# Designing a nanobody against a DUF6907 domain-containing protein

Target, from Actinacidiphila glaucinigra: MTGRRIVRLETVDAGEITFECPLWCTVPHTPGVNTYSDEIVHYDAGVYVGPEATRESSMAVARAWQPFGDPEQTTPYLSVDITLTVYVGTAEKLEQAAATLEAFAAEMRALAPKLTELQEEER

Starting nanobody, numbered sequentially: QVQLQESGGGLVQAGSSLRLACAATGSIYRIYSMGWYRQAPGKQRGMVAIIRNDGRIRYADSVKGRFTISRDNAKNTVYLQMNSLKPEDTATYYCHALLVDGDDPGRDYKDYWGQGTQVTVSS

In silico complex, binder last:
């Protein structure tokens, strides 16, 4: 192996598919699991960005690619998950939540170079 | 160590309902998907229902309209509401998750399986 995993999966809809896994993908692609071709996903664990992540407040960014999926996903893309739950008992809590949202927006705008880098990656 | 804990199986008559639950316990970094598979004696394990972290859901054709998967993100728990049960639904139902263990320094996605819960539907 040249460092990339080569995977063979039996699918319900397309028979056996063989594909090369990107180096950043940590999905095991286990036979007998996710048995439709459009469910084949490359994904990494991602990283949290912005203010320190908590159960109630986080922004996670992961590299993703579904080569046989929906058109927007057949080119590598960034998966961004944002969580924000606020229990407002004071005006300070509202201000803190607003600052968090502003920080997440700044992180979102900063992702554009990361997306370009991901999509220019040959493997 | 991450574990999946299943509950809700049993013996029922055709036309009845059951609700399965599966909780992912332990230190968890990220969950990509959770769902149910089933295996009847002499048959291969087959997908029943899967819910992805982005909320996308897939059902096996044989259960569409009768089974409903749902998720409680706060508890890392998924539910399978099984209505209008048929003898053909008799199987061991296994919870599955594709997730990253919070204690795994490699941050790799791995498959996790529950020990299974028996559902028996008598005519």
């Amino acid at each position: 192996m040249t460092g990339r995993r080569i995977v063979r999966l039996e699918t319900v809809d397309a028979g056996e598919i063989t594909f090369e896994c990107p180096l950043w993908c940590t999905v095991p692609h286990t036979p007998g699991v996710n048995t439709y071709s459009d469910e084949i996903v490359h994904y990494d664990a991602g990283v949290y960005v912005g203010p320190e992540a908590t159960r109630e407040s986080s922004m996670a960014v992961a590299r993703a690619w579904q080569p046989f999926g929906d058109p927007e996903q057949t080119t590598p893309y960034l998966s961004v998950d944002i969580t924000l739950t606020v229990y407002v008992g004071t005006a300070e809590k509202l201000e803190q939540a607003a600052a968090t949202l502003e920080a997440f927006a700044a992180e979102m705008r900063a992702l554009a170079p990361k997306l370009t880098e991901l999509q220019e990656e040959e493997r | 160590q991450v574990q999946l804990q299943e509950s809700g199986g049993g013996l029922v008559q055709a036309g009845s309902s059951l609700r399965l639950a599966c909780a992912a316990t332990g230190s968890i970094y990220r969950i990509y998907s959770m769902g149910w598979y089933r295996q009847a004696p002499g048959k291969q394990r087959g997908m029943v229902a899967i819910i992805r972290n982005d909320g996308r859901i897939r059902y096996a054709d044989s259960v569409k309209g009768r089974f409903t998967i749902s998720r409680d993100n706060a508890k890392n728990t998924v539910y399978l509401q099984m209505n209008s049960l048929k003898p053909e639904d008799t199987a061991t139902y296994y919870c599955h998750a594709l997730l990253v263990d919070g204690d795994d320094p490699g941050r790799d996605y791995k498959d996790y399986w529950g020990q299974g819960t028996q559902v028996t539907v008598s005519s």

All structures and binding effects here are computed estimates that only experiments could confirm.

## 1. R30E and Y32F

Problem: In the binder's CDR1, Arg30 forms a salt bridge with target Asp81 and hydrogen-bonds to Tyr43 and the Ala45 backbone. Binder Tyr32 rests on target Val41 and Tyr43. With R30E and Y32F, is predicted binding tighter, looser or the same?

Solution: Much looser. The mutant cannot be placed reliably, so no contacts explain the result, though glutamate might repel target Asp81. The starting design remains the template.

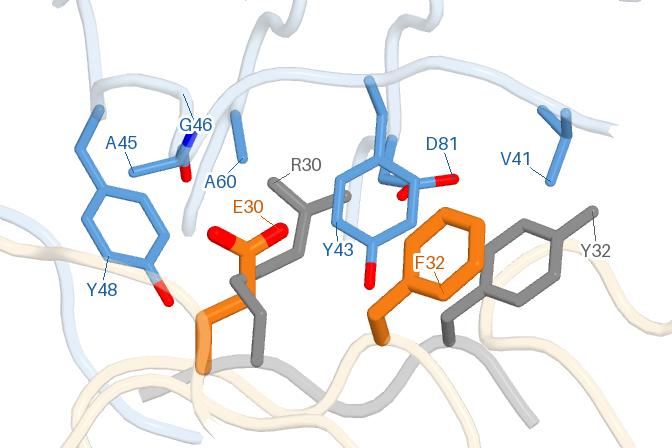
R30E and Y32F near target Tyr43 and Asp81, with old side chains gray, new ones orange and target residues blue. The close-ups each come from a single predicted structure, whose polar contacts are dashed; some don't hold up in repeat predictions, and the text doesn't count them.

## 2. Y29M and Y109V

Problem: Binder Tyr29 (CDR1) contacts target Ala45, Gly46 and Tyr48. Binder Tyr109 (CDR3) hydrogen-bonds through its backbone to target Thr26 and covers Val27 and Tyr43 through Ala45. In what direction, if any, do Y29M and Y109V move predicted binding?

Solution: Upward, and this mutant becomes the template. Methionine lies against target Val47 and Tyr48, while valine keeps a Thr26 bond and most of the packing. Shedding two rings may let the loops settle, as binder Tyr32 gains contacts with target Asp44 and Ala62.

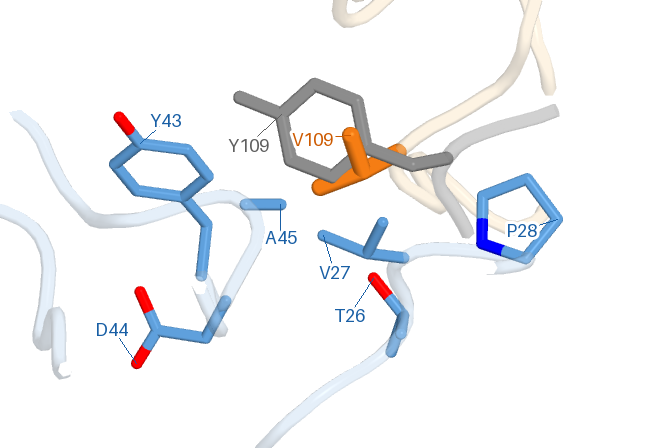
Y109V beside target Thr26, Val27 and Tyr43.

## 3. M29F and Y32L

Problem: Binder Met29 touches target Val47 and Tyr48, while binder Tyr32 packs against target Tyr43 and Ala62 and bonds to the Asp44 backbone. Which way does modelled binding go with M29F and Y32L?

Solution: Steeply downward. Phenylalanine trades target Val47 for Gly46, and leucine retains only Tyr43. Leucine's shorter reach and missing hydroxyl may contribute.

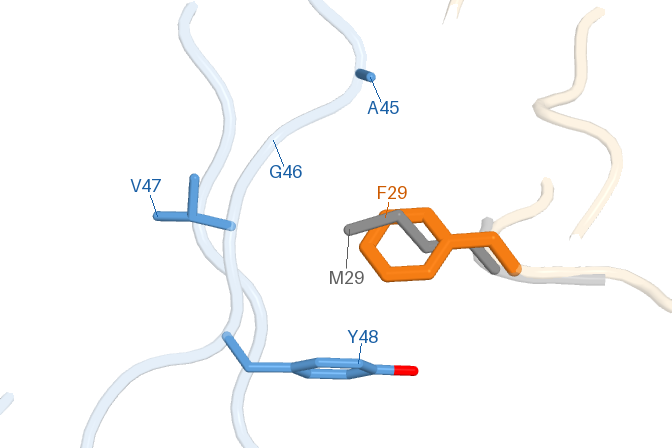
M29F beside target Gly46, Val47 and Tyr48.

## 4. Y32V and D111N

Problem: The template's Tyr32 spans target Tyr43, Asp44 and Ala62, and its Asp111 (CDR3) hydrogen-bonds to target Thr30. Do Y32V and D111N enhance predicted binding?

Solution: No, they reduce it. Asparagine preserves the Thr30 bond, but valine reaches only target Tyr43. Losing the tyrosine seems the likelier cause, though the removed charge could also matter.

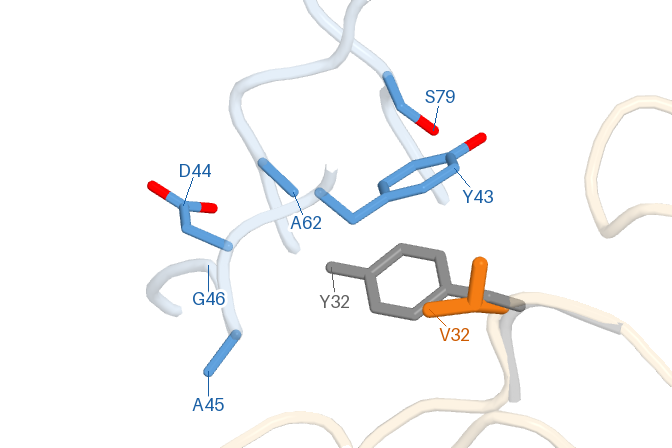
Y32V near target Tyr43, Asp44 and Ala62.

## 5. Y32G and R52Y

Problem: Binder Tyr32 lies against target Tyr43 and Ala62, and binder Arg52 (CDR2) hydrogen-bonds to target Gln66 and Gln73. How would you summarise the computed effect of Y32G and R52Y?

Solution: Greatly reduced binding. Both replacements merely graze the target. Glycine has no side chain to pack, and a rigid ring probably cannot bridge two glutamines as arginine does.

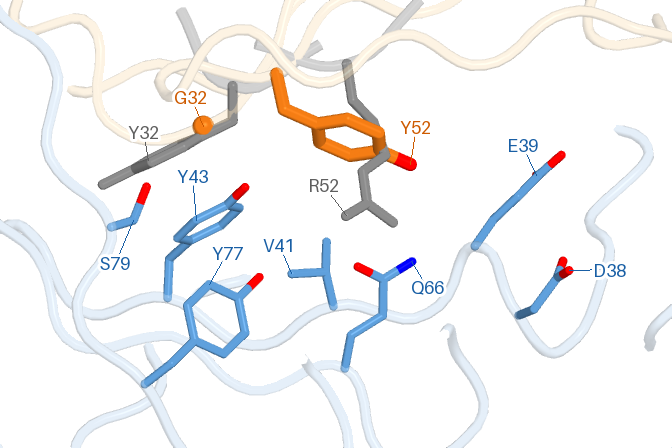
R52Y and Y32G near target Glu39, Tyr43 and Gln66.

## 6. R52L and V100F

Problem: Binder Arg52 links target Gln66 and Gln73, and binder Val100 (CDR3) sits on target Ala45. What is the predicted verdict on R52L and V100F: tighter, looser or the same?

Solution: Looser. Phenylalanine still meets target Ala45, while leucine rests on Glu39. Leucine's side chain cannot hydrogen-bond, so the two lost glutamine bonds are a plausible cost.

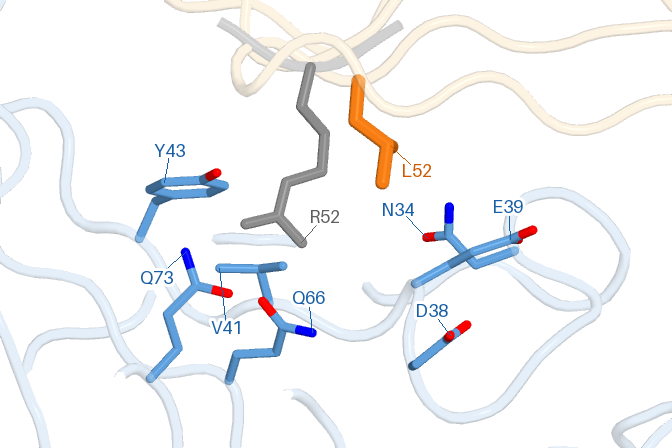
R52L near target Glu39, Gln66 and Gln73.

## 7. R52Y and R58L

Problem: Binder Arg52 holds the two target glutamines. Binder Arg58, also in CDR2, lies on target Tyr36 and forms salt bridges with Asp38 and Glu39. Where, if anywhere, do R52Y and R58L move expected binding?

Solution: Far downward. The nanobody docks differently, with leucine on target Gly46, Tyr48 and Ala60 and tyrosine brushing Tyr48. Removing two positive charges near an acidic patch probably undermines the original orientation.

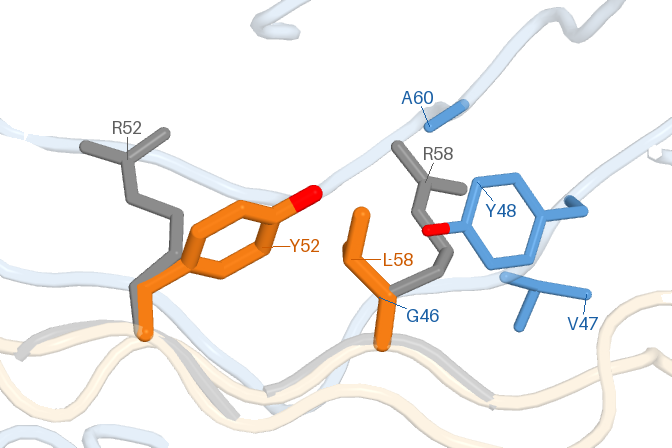
R58L and R52Y, with the old binder overlaid on the new pose near target Gly46, Tyr48 and Ala60.

## 8. R30L and Y32L

Problem: Binder Arg30 pairs with target Asp81, touches Ala60 and bonds to the Ser79 backbone. Binder Tyr32 contacts target Tyr43, Asp44 and Ala62. Which direction does predicted binding take with R30L and Y32L?

Solution: Sharply downward. The leucines keep some packing, on target Ala60, Asp81 and Tyr43, but neither makes a polar contact. Greasy bulk alone seems insufficient for this pair.

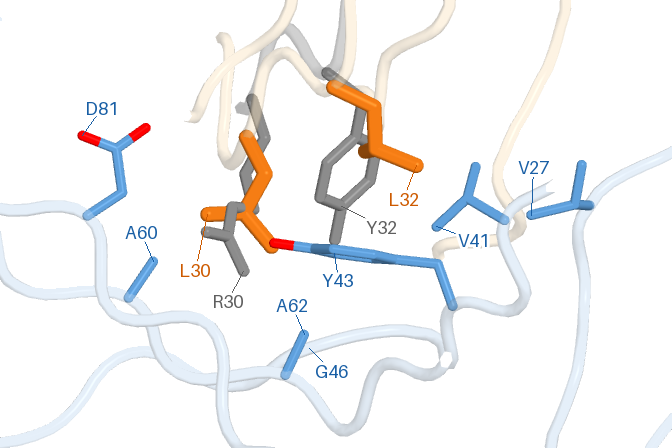
R30L and Y32L near target Tyr43, Ala60 and Asp81.

## 9. Y32T and R52Q

Problem: Binder Tyr32 bonds to the backbone of target Asp44, and binder Arg52 to target Gln66 and Gln73. Do Y32T and R52Q strengthen modelled binding?

Solution: No, they weaken it greatly. Threonine touches only target Tyr43, and glutamine skims Asn34 and Glu39. Both are polar but apparently too short to reach the old partners.

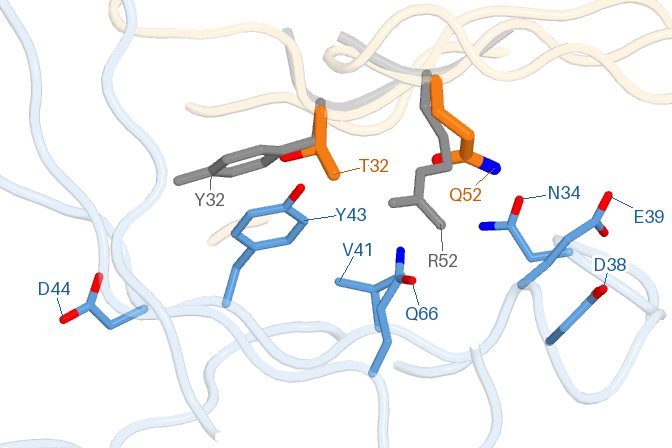
Y32T and R52Q near target Glu39, Tyr43 and Gln66.

## 10. M29G and V109F

Problem: Binder Met29 packs against target Val47 and Tyr48, while binder Val109 contacts target Thr26, Val27, Tyr43 and Asp44. What is the predicted consequence of M29G and V109F?

Solution: Much weaker binding. Phenylalanine matches valine's contacts, but glycine makes no lasting ones, and binder Tyr32 loses target Asp44 and Ala62. A floppier CDR1 or the returning ring at 109 could be responsible.

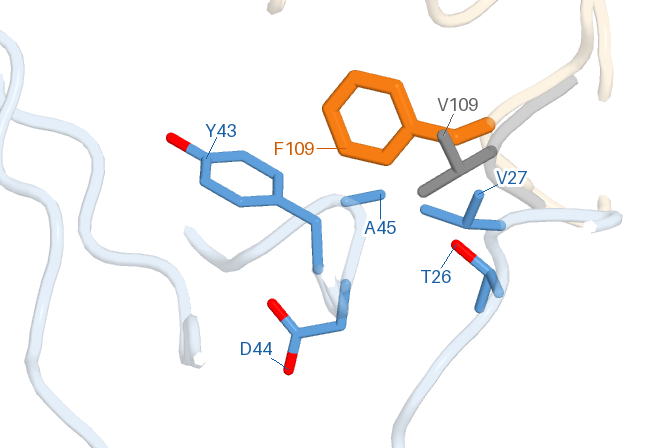
V109F beside target Thr26, Val27 and Tyr43.

## 11. R30Y and D108S

Problem: Binder Arg30 contacts target Ala60, Ser79 and Asp81, and binder Asp108 (CDR3) touches target Thr26. With R30Y and D108S, is computed binding tighter, looser or the same?

Solution: About the same, and the template stays. Serine keeps the Thr26 contact. Tyrosine spreads across target Ala60 through Ala62 and hydrogen-bonds to Ser79 and the Val80 backbone, perhaps offsetting the lost salt bridge.

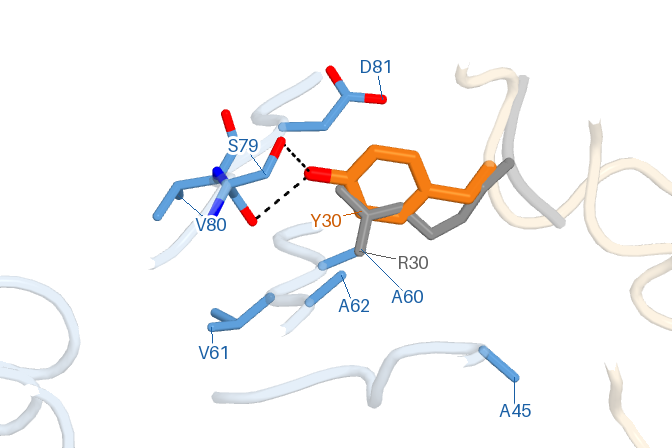
R30Y beside target Ala60, Ala62, Ser79 and Asp81.

## 12. R58L and V100F

Problem: Binder Arg58 pairs with target Asp38 and Glu39, and binder Val100 touches target Ala45. In what direction, if any, do R58L and V100F shift predicted binding?

Solution: Far downward. The pose switches, leucine lands on target Gly46, Tyr48 and Ala60, and phenylalanine finds no stable partner. Both R58L mutants dock differently, whereas mutant 6 carries V100F without doing so, suggesting that Arg58 anchors the orientation.

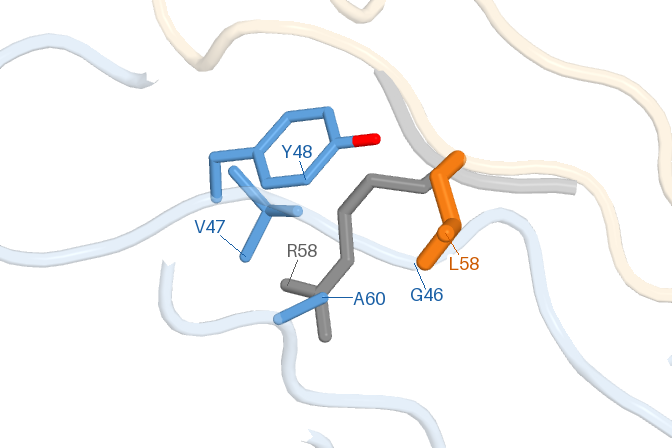
R58L, with the old binder overlaid on the new pose near target Gly46, Tyr48 and Ala60.

## 13. I50T and K110D

Problem: Binder Ile50 (CDR2) only brushes target Glu39, as binder Lys110 (CDR3) does target Pro28. Which way does expected binding move with I50T and K110D?

Solution: Upward, and this mutant becomes the template. Threonine hydrogen-bonds to target Glu39, whose carboxylate probably prefers a hydroxyl neighbour to a hydrocarbon. Aspartate still just skims Pro28, so its share is unclear. CDR1 gains contacts with target Ala53 through Arg55, while binder Arg30 gives up its salt bridge.

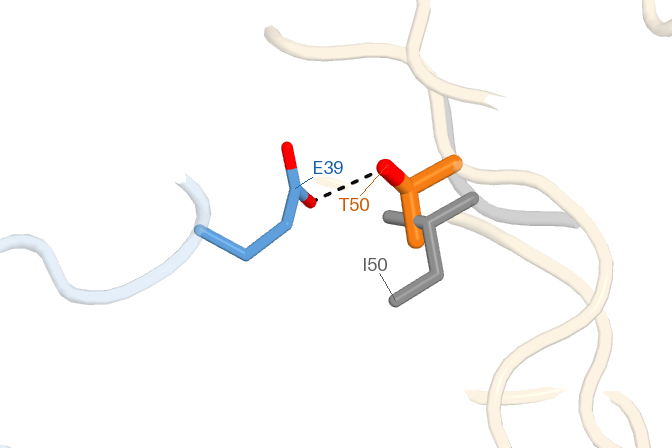
I50T beside target Glu39.

## 14. I31V and V109I

Problem: Binder Ile31 (CDR1) grazes target Asp81. Binder Val109 bonds through its backbone to target Thr26 and packs against Val27 and Tyr43. Do I31V and V109I enhance predicted binding?

Solution: No, they reduce it greatly. Valine still grazes Asp81, and isoleucine keeps the packing but loses the Thr26 bond. Binder Tyr32, Thr50 and Arg52 each lose a hydrogen bond too, suggesting that small size differences disturb the wider fit.

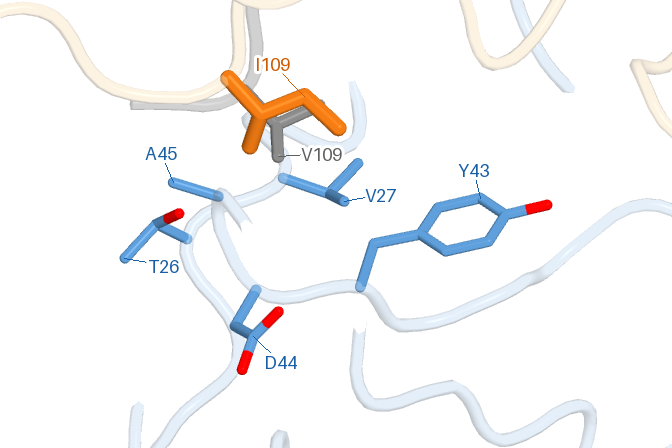
V109I beside target Thr26, Val27 and Tyr43.

## 15. D54Y and D111N

Problem: Binder Asp54 (CDR2) hydrogen-bonds to target Gln73, and binder Asp111 to target Thr30. How would you sum up the modelled effect of D54Y and D111N?

Solution: Greatly reduced binding. Asparagine again holds Thr30, but tyrosine makes only glancing contacts, and binder Arg52 loses both target glutamines. The bulky ring may disrupt this polar cluster.

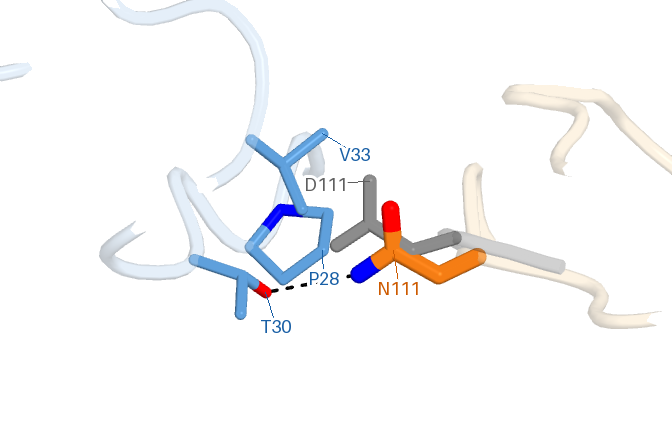
D111N near target Pro28, Thr30 and Val33.

## 16. S27T and L98F

Problem: Binder Ser27 (CDR1) brushes target Arg55, and binder Leu98 (CDR3) nestles against target Val27 and Tyr43. Do S27T and L98F leave predicted binding tighter, looser or the same?

Solution: Much looser. Both replacements keep their partners, yet binder Gly26 loses its bond to target Arg55, and binder Tyr32 its bonds to target Asp44 and Ala45. Extra bulk at either site may displace CDR1.

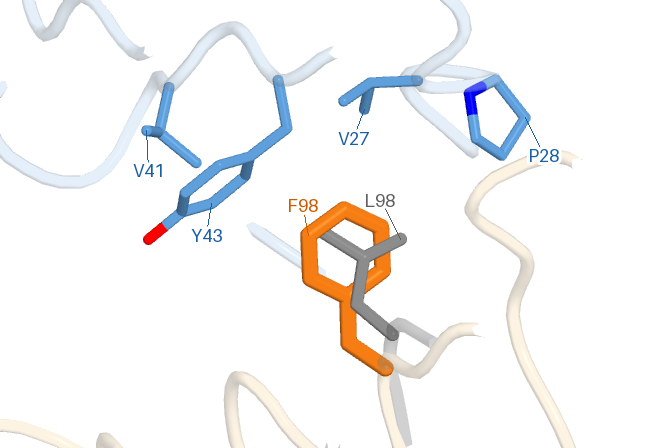
L98F beside target Val27 and Tyr43.

## 17. R56Y and V100W

Problem: Binder Arg56 (CDR2) forms a salt bridge with target Asp70, and binder Val100 rests on target Ala45. In what direction, if any, do R56Y and V100W move computed binding?

Solution: Steeply downward. The nanobody reorients, putting tyrosine on target Tyr43 and Ala62 and leaving tryptophan without a consistent contact. The lost charge pair or tryptophan's size could explain it.

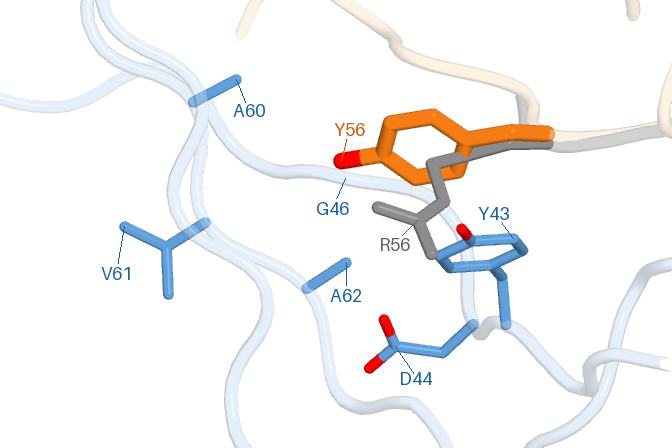
R56Y, with the old binder overlaid on the new pose near target Tyr43 and Ala62.

## 18. L98V and D108Q

Problem: Binder Leu98 packs against target Val27 and Tyr43, and binder Asp108 against target Thr26. Which direction does predicted binding take with L98V and D108Q?

Solution: Far downward. Neither replacement stays in touch with the target. Valine is probably too short to fill leucine's place, though glutamine may share the blame.

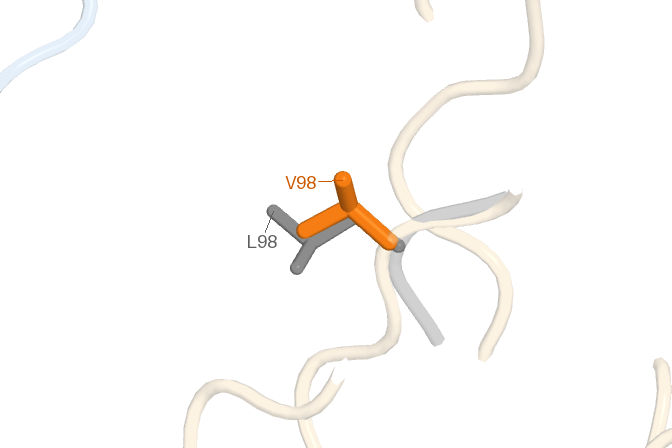
L98V, with the old binder overlaid on the new pose and no target residue close enough to draw.

## What this target wants

The best design is mutant 13, which carries Y29M, I50T, Y109V and K110D and has a confidently predicted interface: QVQLQESGGGLVQAGSSLRLACAATGSIMRIYSMGWYRQAPGKQRGMVATIRNDGRIRYADSVKGRFTISRDNAKNTVYLQMNSLKPEDTATYYCHALLVDGDDPGRDVDDYWGQGTQVTVSS

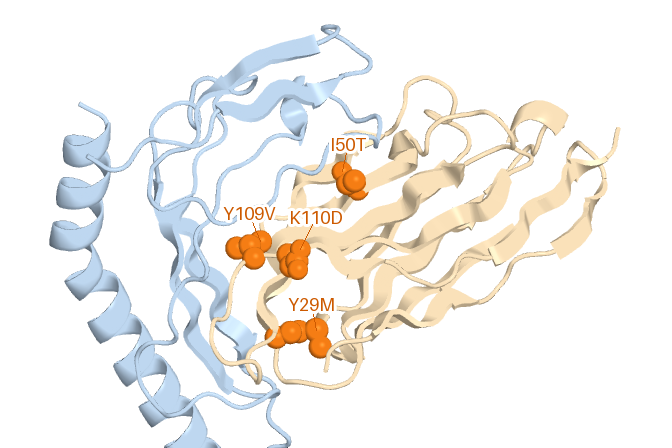
The final complex, with the target pale blue, the binder pale orange and side chains that differ from the start as orange spheres.

Because the changes come in pairs, single-position preferences are inferences. In CDR2, the predictions favor charged and polar side chains: Arg58 against target Asp38 and Glu39, Arg56 against Asp70, Arg52 and Asp54 at the glutamines, and a small hydroxyl at 50 facing Glu39.

Around target Tyr43, they favor binder Tyr32, which both packs and bonds to the backbone, with medium-sized Leu98 and compact Val109 also covering target Val27. Binder position 30 appears to accept arginine or tyrosine, both large and able to hydrogen-bond. Met29 accompanies a predicted gain, though it is not among the final contacts.

The predictions argue against replacing Tyr32, removing the CDR2 arginines, putting glycine at 29, resizing Leu98, or enlarging Val100 or Val109.